Client: What stands out on NEDD8, a ubiquitin-like protein that cells attach to cullins, is an exposed I in the middle of a greasy strand surface. The target sequence is: MLIKVKTLTGKEIEIDIEPTDKVERIKERVEEKEGIPPQQQRLIYSGKQMNDEKTAADYKIQGGSVLHLVLALRGGEVLHCPTSLLLTL
The starting design, a minibinder of 87 residues, is: QEEEEDAAEEIKEAIEEAQEIIIEVVEKRDNGGDISESIRKIKSLIKKFRRVLDRFSGTGDDETIKILKQVIETLEEFLEELEEQNQ

Predicted structure:
């Protein structure tokens, strides 16, 4: 099924997933398209942060669903976040 | 030209702040915390982006204007989702 991942700046990324796919797999699909490491990704659906260990079916995600992608740039106290990357997303 | 570079930096910093606040809000909700202050922070962010958008409305920088409108729309959409859950 095709879903959309939308960034804060309005960029939409279409990815193909199965209901049995874990959220971590969704983040891997986003990495393939945008180059963002999964540990920097936070996926939010219906106001809830999605847990990597749960599946798309656990969140009742369907074809045409829109997930919100937010970047968590605090992994290991990263001091050199590429702010120019934020504008492209 | 220098003013445009300063404005781009202001927008980048505001976007970074917005992302941090969104993460805080969803983590606080996941822990069963009160998100009323977090909702007020998001509303304040929307106002900040509207003020920045208002500054750009007459400049002809259509790409920046489009980005600002998208950010505001996304924040409002997220706020609406949070308020529905808080009822």
């Amino acid at each position: 099924m095709l879903i959309k991942v939308k960034t804060l700046t309005g960029k939409e990324i279409e990815i193909d997933i199965e209901p049995t796919d874990k959220v971590e797999r969704i983040k891997e699909r986003v990495e393939e398209k945008e180059g963002i490491p999964p540990q920097q990704q936070r996926l939010i659906y219906s106001g809830k942060q999605m847990n990597d260990e749960k599946t798309a079916a656990d969140y009742k995600i369907q074809g045409g669903s829109v997930l919100h992608l937010v970047l968590a740039l605090r992994g290991g106290e990263v001091l050199h976040c590429p702010t120019s990357l934020l504008l492209t997303l | 030209q220098e003013e445009e570079e300063d404005a781009a930096e202001e927008i980048k910093e505001a976007i970074e702040e917005a992302q941090e606040i969104i993460i805080e809000v969803v983590e606080k909700r996941d822990n069963g915390g009160d998100i009323s202050e977090s909702i007020r922070k998001i509303k304040s962010l929307i106002k900040k982006f509207r003020r920045v958008l208002d500054r750009f409305s007459g400049t002809g920088d259509d790409e920046t204007i489009k980005i600002l409108k998208q950010v505001i729309e996304t924040l409002e959409e997220f706020l609406e989702e949070l308020e529905e859950q808080n009822q």
That I is I44. How does the starting design meet it?

Consultant: From two helices. On helix 1, V26 packs against the target's I44, while I22 and I23 cover its V70. On helix 3, F78 also reaches I44, E77 pairs with the target's K6, and E81 sits by the S46-G47 loop. Everything here, poses and binding outcomes alike, comes from computation; none of it has been measured.

Client: Take I67->L + E81->L, both on helix 3. I67 packs on the target's T9; E81 packs on S46 and hydrogen-bonds to the backbone of G47. What happens?

Consultant: The pair makes a poorer predicted binder, so the starting design remains the current lead. Neither new L can be placed reliably, so contacts don't explain the drop. One possibility is that L81, being nonpolar, cannot replace the hydrogen bond E81 made.

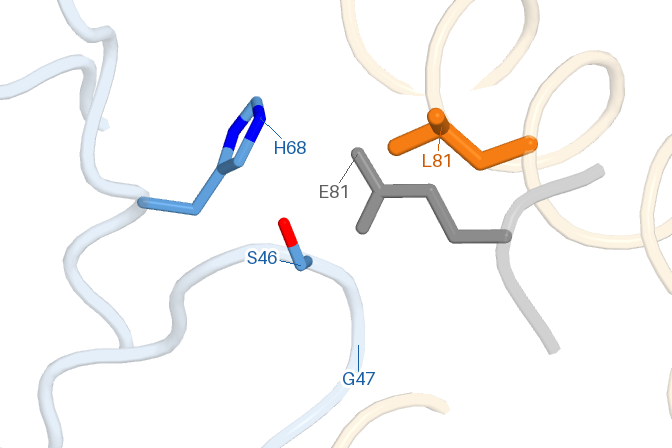
Binder E81->L beside the target's S46, G47 and H68, with the old side chain gray, the new one orange and the target blue. Each close-up shows one of several predicted models, with close polar atoms joined by dashes; the text goes by what most predictions agree on, which may be fewer bonds.

Client: From the same lead, R29->Q + Q70->N. On helix 1, R29 hydrogen-bonds to the G47 backbone; on helix 3, Q70 packs on the target's G10.

Consultant: Predicted affinity increases greatly, and this design becomes the current lead. Q29 only grazes the target's G47 and K48, but N70 packs on T9 and G10 and hydrogen-bonds to the T9 backbone. Elsewhere, D30 gains a hydrogen bond to Q49, and Q85 packs on K48. The shorter amide at 70 may suit this spot, though the two substitutions aren't separated.

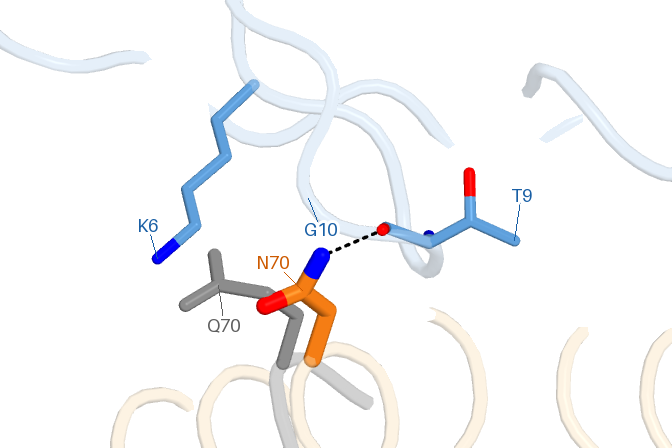
Binder Q70->N beside the target's K6, T9 and G10.

Client: Now E27->D alone, on helix 1. E27 forms a salt bridge with the target's R42.

Consultant: Predicted binding is essentially unchanged, and the lead stays. D27 keeps the salt bridge and adds a hydrogen bond to the target's Q49. Both side chains are acidic, which probably explains why R42 accepts either.

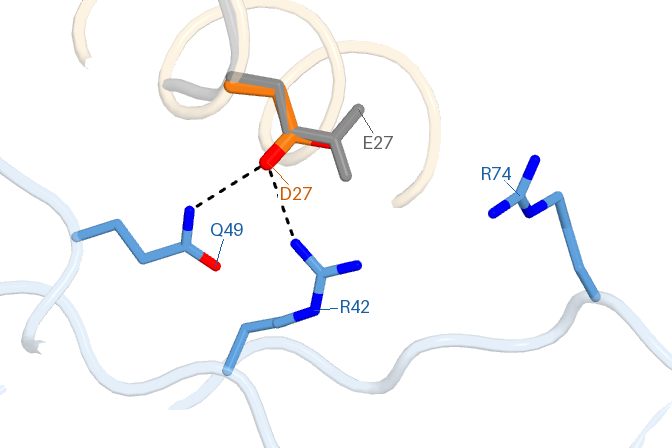
Binder E27->D beside the target's R42, Q49 and R74.

Client: Back on helix 3, E81->K + L82->Q. In the current lead, E81 packs on S46 and hydrogen-bonds to H68 and the G47 backbone; L82 hardly meets G47.

Consultant: This is expected to hurt badly, and the lead is kept. The model offers no dependable position for either new side chain. K81 reverses the charge where an acid had been bonding, a plausible cause, but Q82 came along with it.

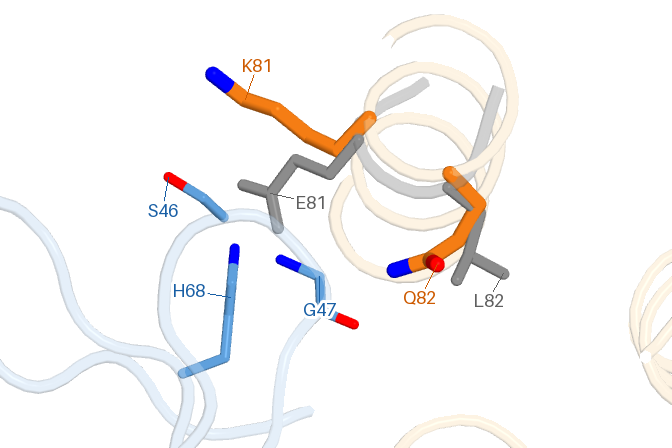
Binder E81->K + L82->Q, laid onto the earlier design's pose, near the target's S46, G47 and H68.

Client: Next, K12->L + V71->L + L82->T. On helix 1, K12 packs on the target's L86. On helix 3, V71 covers L8 and T9, and L82 lies at the edge of G47.

Consultant: A much poorer predicted binder; the lead doesn't change. L12 and L71 hold the same target residues as before, while T82 touches nothing steadily. The losses lie elsewhere: D30 from Q49, L75 from L8, E81 from S46. I22 does gain L8. These contacts don't show which substitution is responsible.

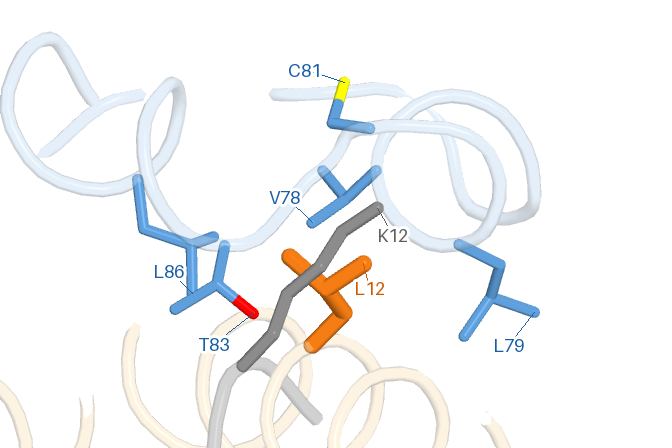
Binder K12->L beside the target's V78, L79, C81, T83 and L86.

Client: Then E81->H + Q85->L, a turn apart on helix 3. E81 has the contacts already described; Q85 packs on the target's K48 and hydrogen-bonds to the S46 backbone.

Consultant: Predicted affinity decreases sharply, so the design is dropped. H81 still packs on S46 and G47 but makes none of E81's hydrogen bonds, and L85 just brushes G47. D30 loses Q49, while I22 gains L8. Losing the acid at 81 may matter, but this pair alone can't show it.

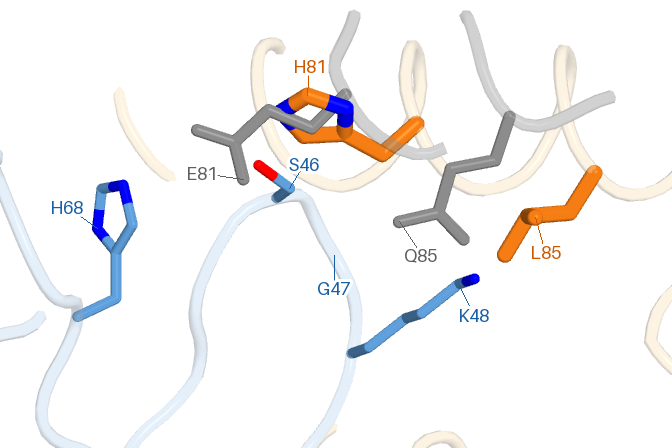
Binder E81->H + Q85->L beside the target's S46, G47, K48 and H68.

Client: On helix 1, V26->L + D30->Q. V26 packs on the target's I44 and Q49, and D30 hydrogen-bonds to Q49.

Consultant: It is a poorer predicted binder, and the lead holds. L26 keeps both contacts and adds K48, so greasy contact isn't what is missing. Q30 scarcely meets Q49, and E81 loses its bond to H68. The weakened polar contacts may contribute, but the two substitutions remain tangled.

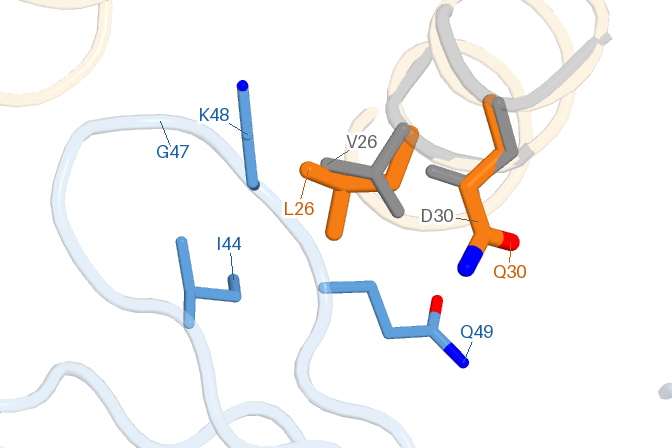
Binder V26->L + D30->Q beside the target's I44, G47, K48 and Q49.

Client: What about E81->V by itself? That puts a small greasy side chain where E81 packs on S46 and bonds to G47 and H68.

Consultant: It is expected to hurt, and the lead remains. V81 still packs on the target's S46, but both hydrogen bonds go, as a nonpolar side chain would suggest. D30 also loses Q49, and Q85 loses K48. With only one substitution made, the drop belongs to position 81.

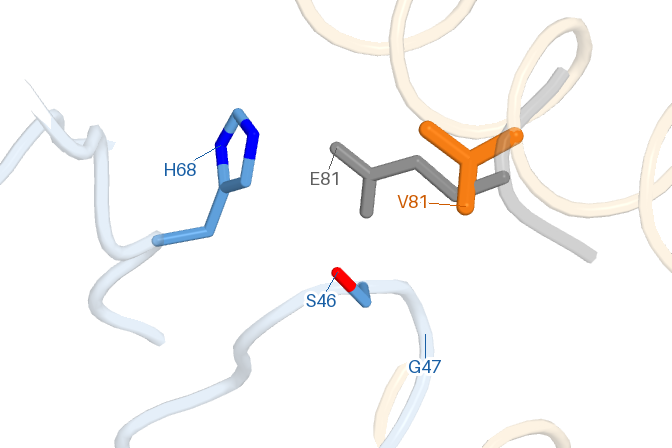
Binder E81->V beside the target's S46, G47 and H68.

Client: V26->I + E77->Y spans both helices. V26 packs on I44 and Q49; E77 forms the salt bridge with the target's K6.

Consultant: Predicted affinity decreases, and the lead is unchanged. I26 keeps V26's contacts. Y77 packs on H68, as F78 now does, but an uncharged Y cannot pair with K6, a likely cost. E81 also loses S46 and G47, and D30 loses Q49.

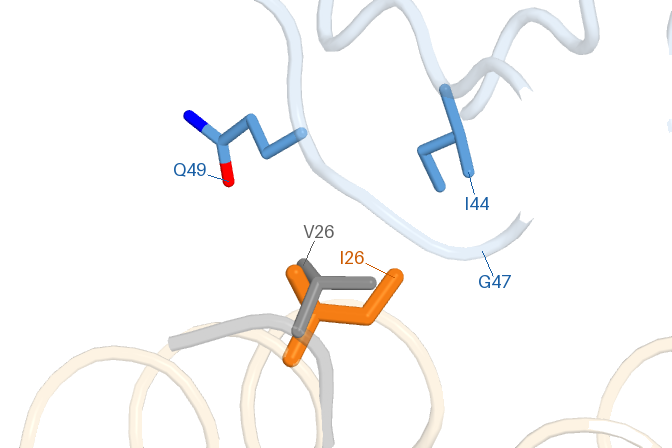
Binder V26->I beside the target's I44, G47 and Q49.

Client: Three on helix 3: N70->R + F78->N + Q85->N. N70 holds T9 and G10, F78 packs on I44, and Q85 meets S46 and K48.

Consultant: A far poorer predicted binder, not carried forward. None of the three new side chains settles into a trustworthy position. Swapping an aromatic F for a polar N opposite the target's I44 is a reasonable suspect, but nothing here isolates it.

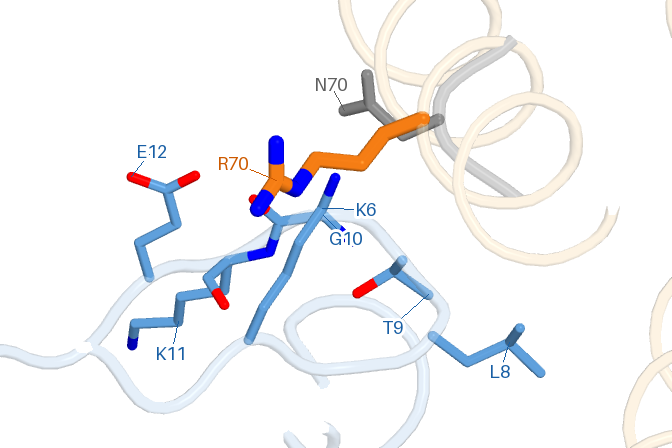
Binder N70->R, laid onto the earlier design's pose, near the target's K6, L8, T9, G10, K11 and E12.

Client: Another triple: E16->R + E73->R + L75->Q. On helix 1, E16 packs on the target's L73 and L86. On helix 3, E73 comes only marginally near K6, and L75 packs on L8.

Consultant: This is expected to hurt a great deal, and the lead stays put. R16 and R73 find no lasting contact, and Q75 has only a faint one with L8. N70 lets go of T9 and G10, and D30 of Q49. A polar Q is probably a weaker partner for greasy L8, though the blame can't be divided.

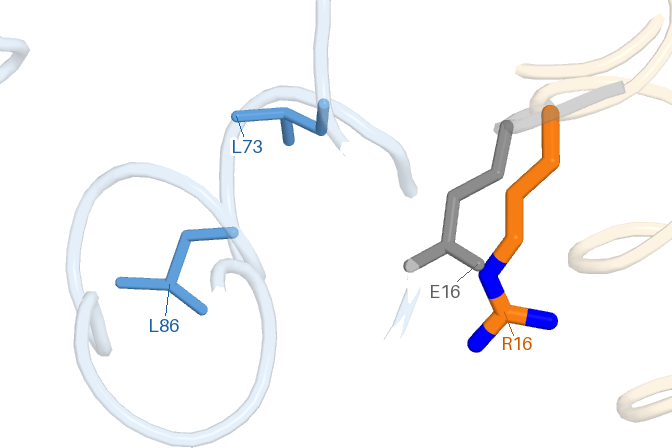
Binder E16->R beside the target's L73 and L86.

Client: V26->I + L75->V keeps both positions greasy. V26 packs on I44 and Q49, L75 on L8.

Consultant: Even so, the design is a poorer predicted binder, and the lead survives. I26 repeats the old contacts, but V75 hardly reaches the target's L8, perhaps because it is smaller. E16 loses L73, Q19 its packing on L71, and I23 its packing on R42.

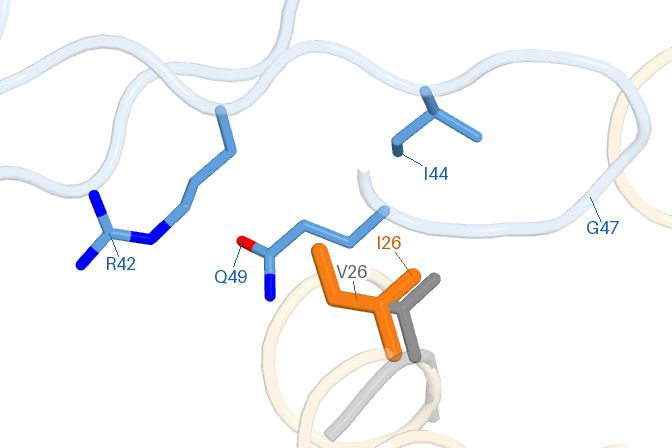
Binder V26->I beside the target's R42, I44, G47 and Q49.

Client: Now Q19->I + E81->S. On helix 1, Q19 packs on V70 and L71 and hydrogen-bonds to the L71 backbone; E81 is as before.

Consultant: Predicted affinity falls steeply, and the lead is retained. I19 keeps only V70, and S81 makes slight contact with S46 and G47. K12 and E16 pick up L79, but E16 loses L73, I23 loses A72 and D30 loses Q49. I19 has no polar group to replace Q19's hydrogen bond, which may be part of the cost.

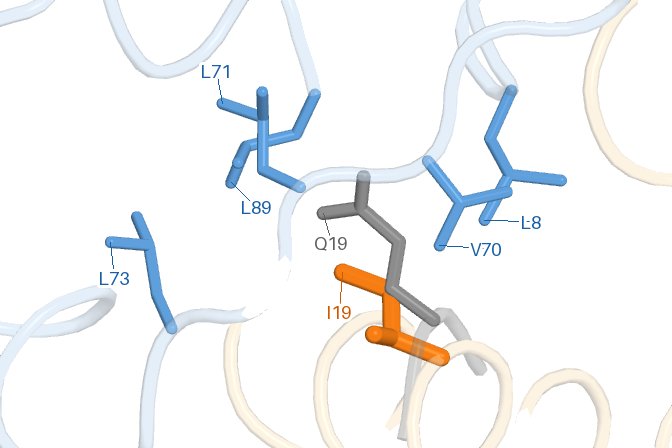
Binder Q19->I beside the target's L8, V70, L71, L73 and L89.

Client: Consider Q85->L on its own, with E81 left in place. Q85 packs on K48 and bonds to the S46 backbone.

Consultant: This is a better predicted binder and becomes the current lead. L85 gives up the hydrogen bond but packs on the target's G47 and K48, and F78 gains G47. Greasy contact may outweigh the lost bond. Since the same L85 fared far worse beside H81, the predictions count H81 as harmful there.

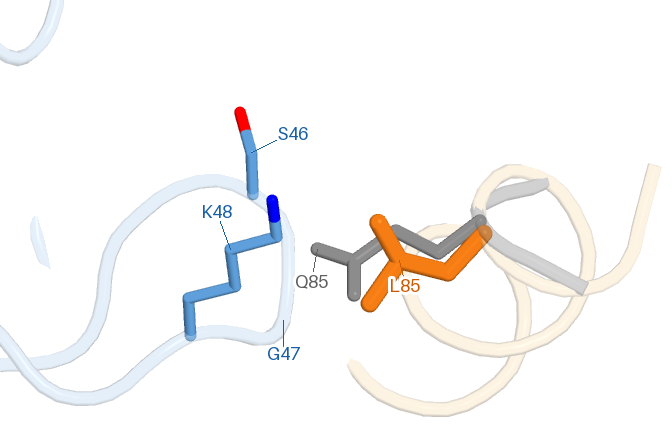
Binder Q85->L beside the target's S46, G47 and K48.

Client: On that lead, E63->F + T74->N + E81->D, all on helix 3. E63 touches nothing steadily, T74 packs on L8 and bonds to its backbone, and E81 holds S46, G47 and H68.

Consultant: Predicted affinity increases again, and this design takes over as the current lead. N74 packs on K6 and L8 and hydrogen-bonds to K6 and to the backbones of T7 and L8. D81 keeps only S46, F63 still touches nothing, and I15 now packs on T9. The polar amide of N74 may help, but the gain belongs to the trio.

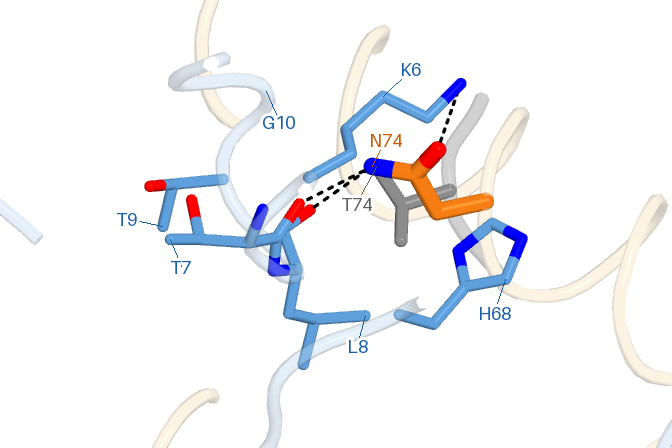
Binder T74->N beside the target's K6, T7, L8, T9, G10 and H68.

Client: I15->M, alone, on helix 1? I15 packs on T9.

Consultant: It is expected to hurt severely, and the lead stands. M15 has no position the model can vouch for, so the contacts don't explain the size of the drop. M is longer and more flexible than I, which may suit the site less well.

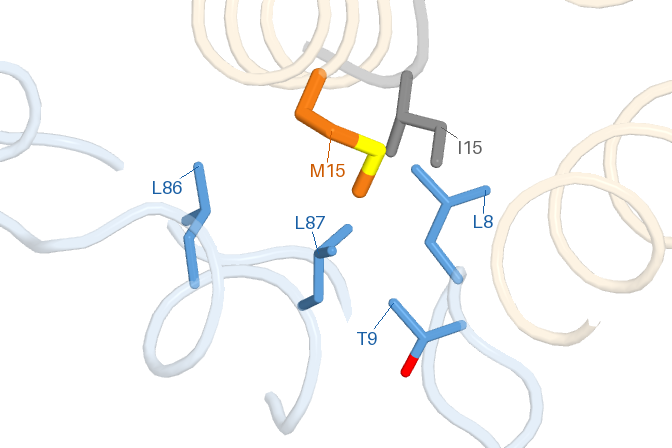
Binder I15->M beside the target's L8, T9, L86 and L87.

Client: And E16->M, next door? E16 barely reaches L86 in this lead.

Consultant: Predicted binding stays about level, so the lead is not replaced. M16 packs on the target's V78 and L86, as a greasy side chain might, but I15 loses T9. That trade may explain the lack of net gain.

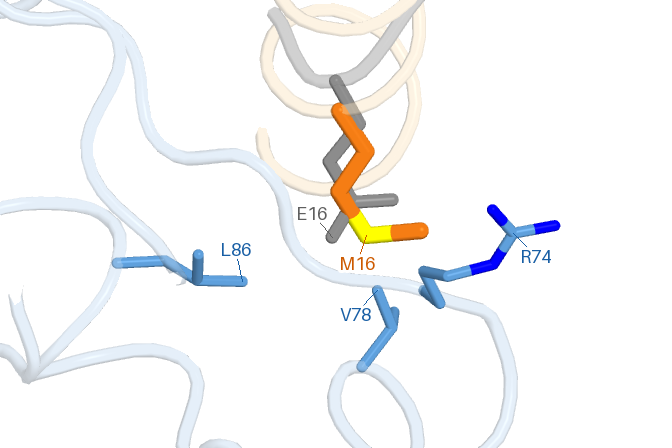
Binder E16->M beside the target's R74, V78 and L86.

Client: Which design is best overall, and how does it compare with the start?

Consultant: The one with E63->F + T74->N + E81->D, built on R29->Q + Q70->N and then Q85->L. It is a far better predicted binder than the starting design. Its sequence is: QEEEEDAAEEIKEAIEEAQEIIIEVVEKQDNGGDISESIRKIKSLIKKFRRVLDRFSGTGDDFTIKILKNVIENLEEFLEDLEELNQ

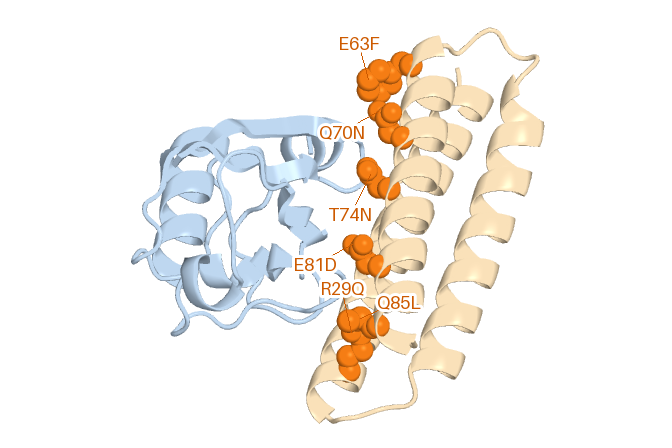
The whole final complex, with the target pale blue, the binder pale orange and the side chains that differ from the start shown as orange spheres.

Client: So what does this target want from a binder?

Consultant: The predictions favor a greasy core with well-placed polar contacts around it. Opposite I44, V70 and L8, they favor keeping I22, I23, V26, V71, L75 and F78; changes at 26, 71, 75 and 78 appear only in losing combinations, so no single one is proven harmful. I15 is the firmer case, since M alone is predicted to cost a lot.

Around that core, Q19 suits the L71 backbone, an acid at 77 suits K6, and either acid at 27 suits R42. N70 by T9 and G10, and N74 by K6 and L8, belong to improved designs but were never tested alone. L85 is favored by itself against G47 and K48.

At 81, keep an acid: V alone is predicted to hurt, H hurts beside L85, and L, K and S appear only in poorer combinations. D is accepted within a winning trio, despite making fewer contacts than E. Avoid trading these polar partners for greasy ones by rule; what works at 85 fails at 81.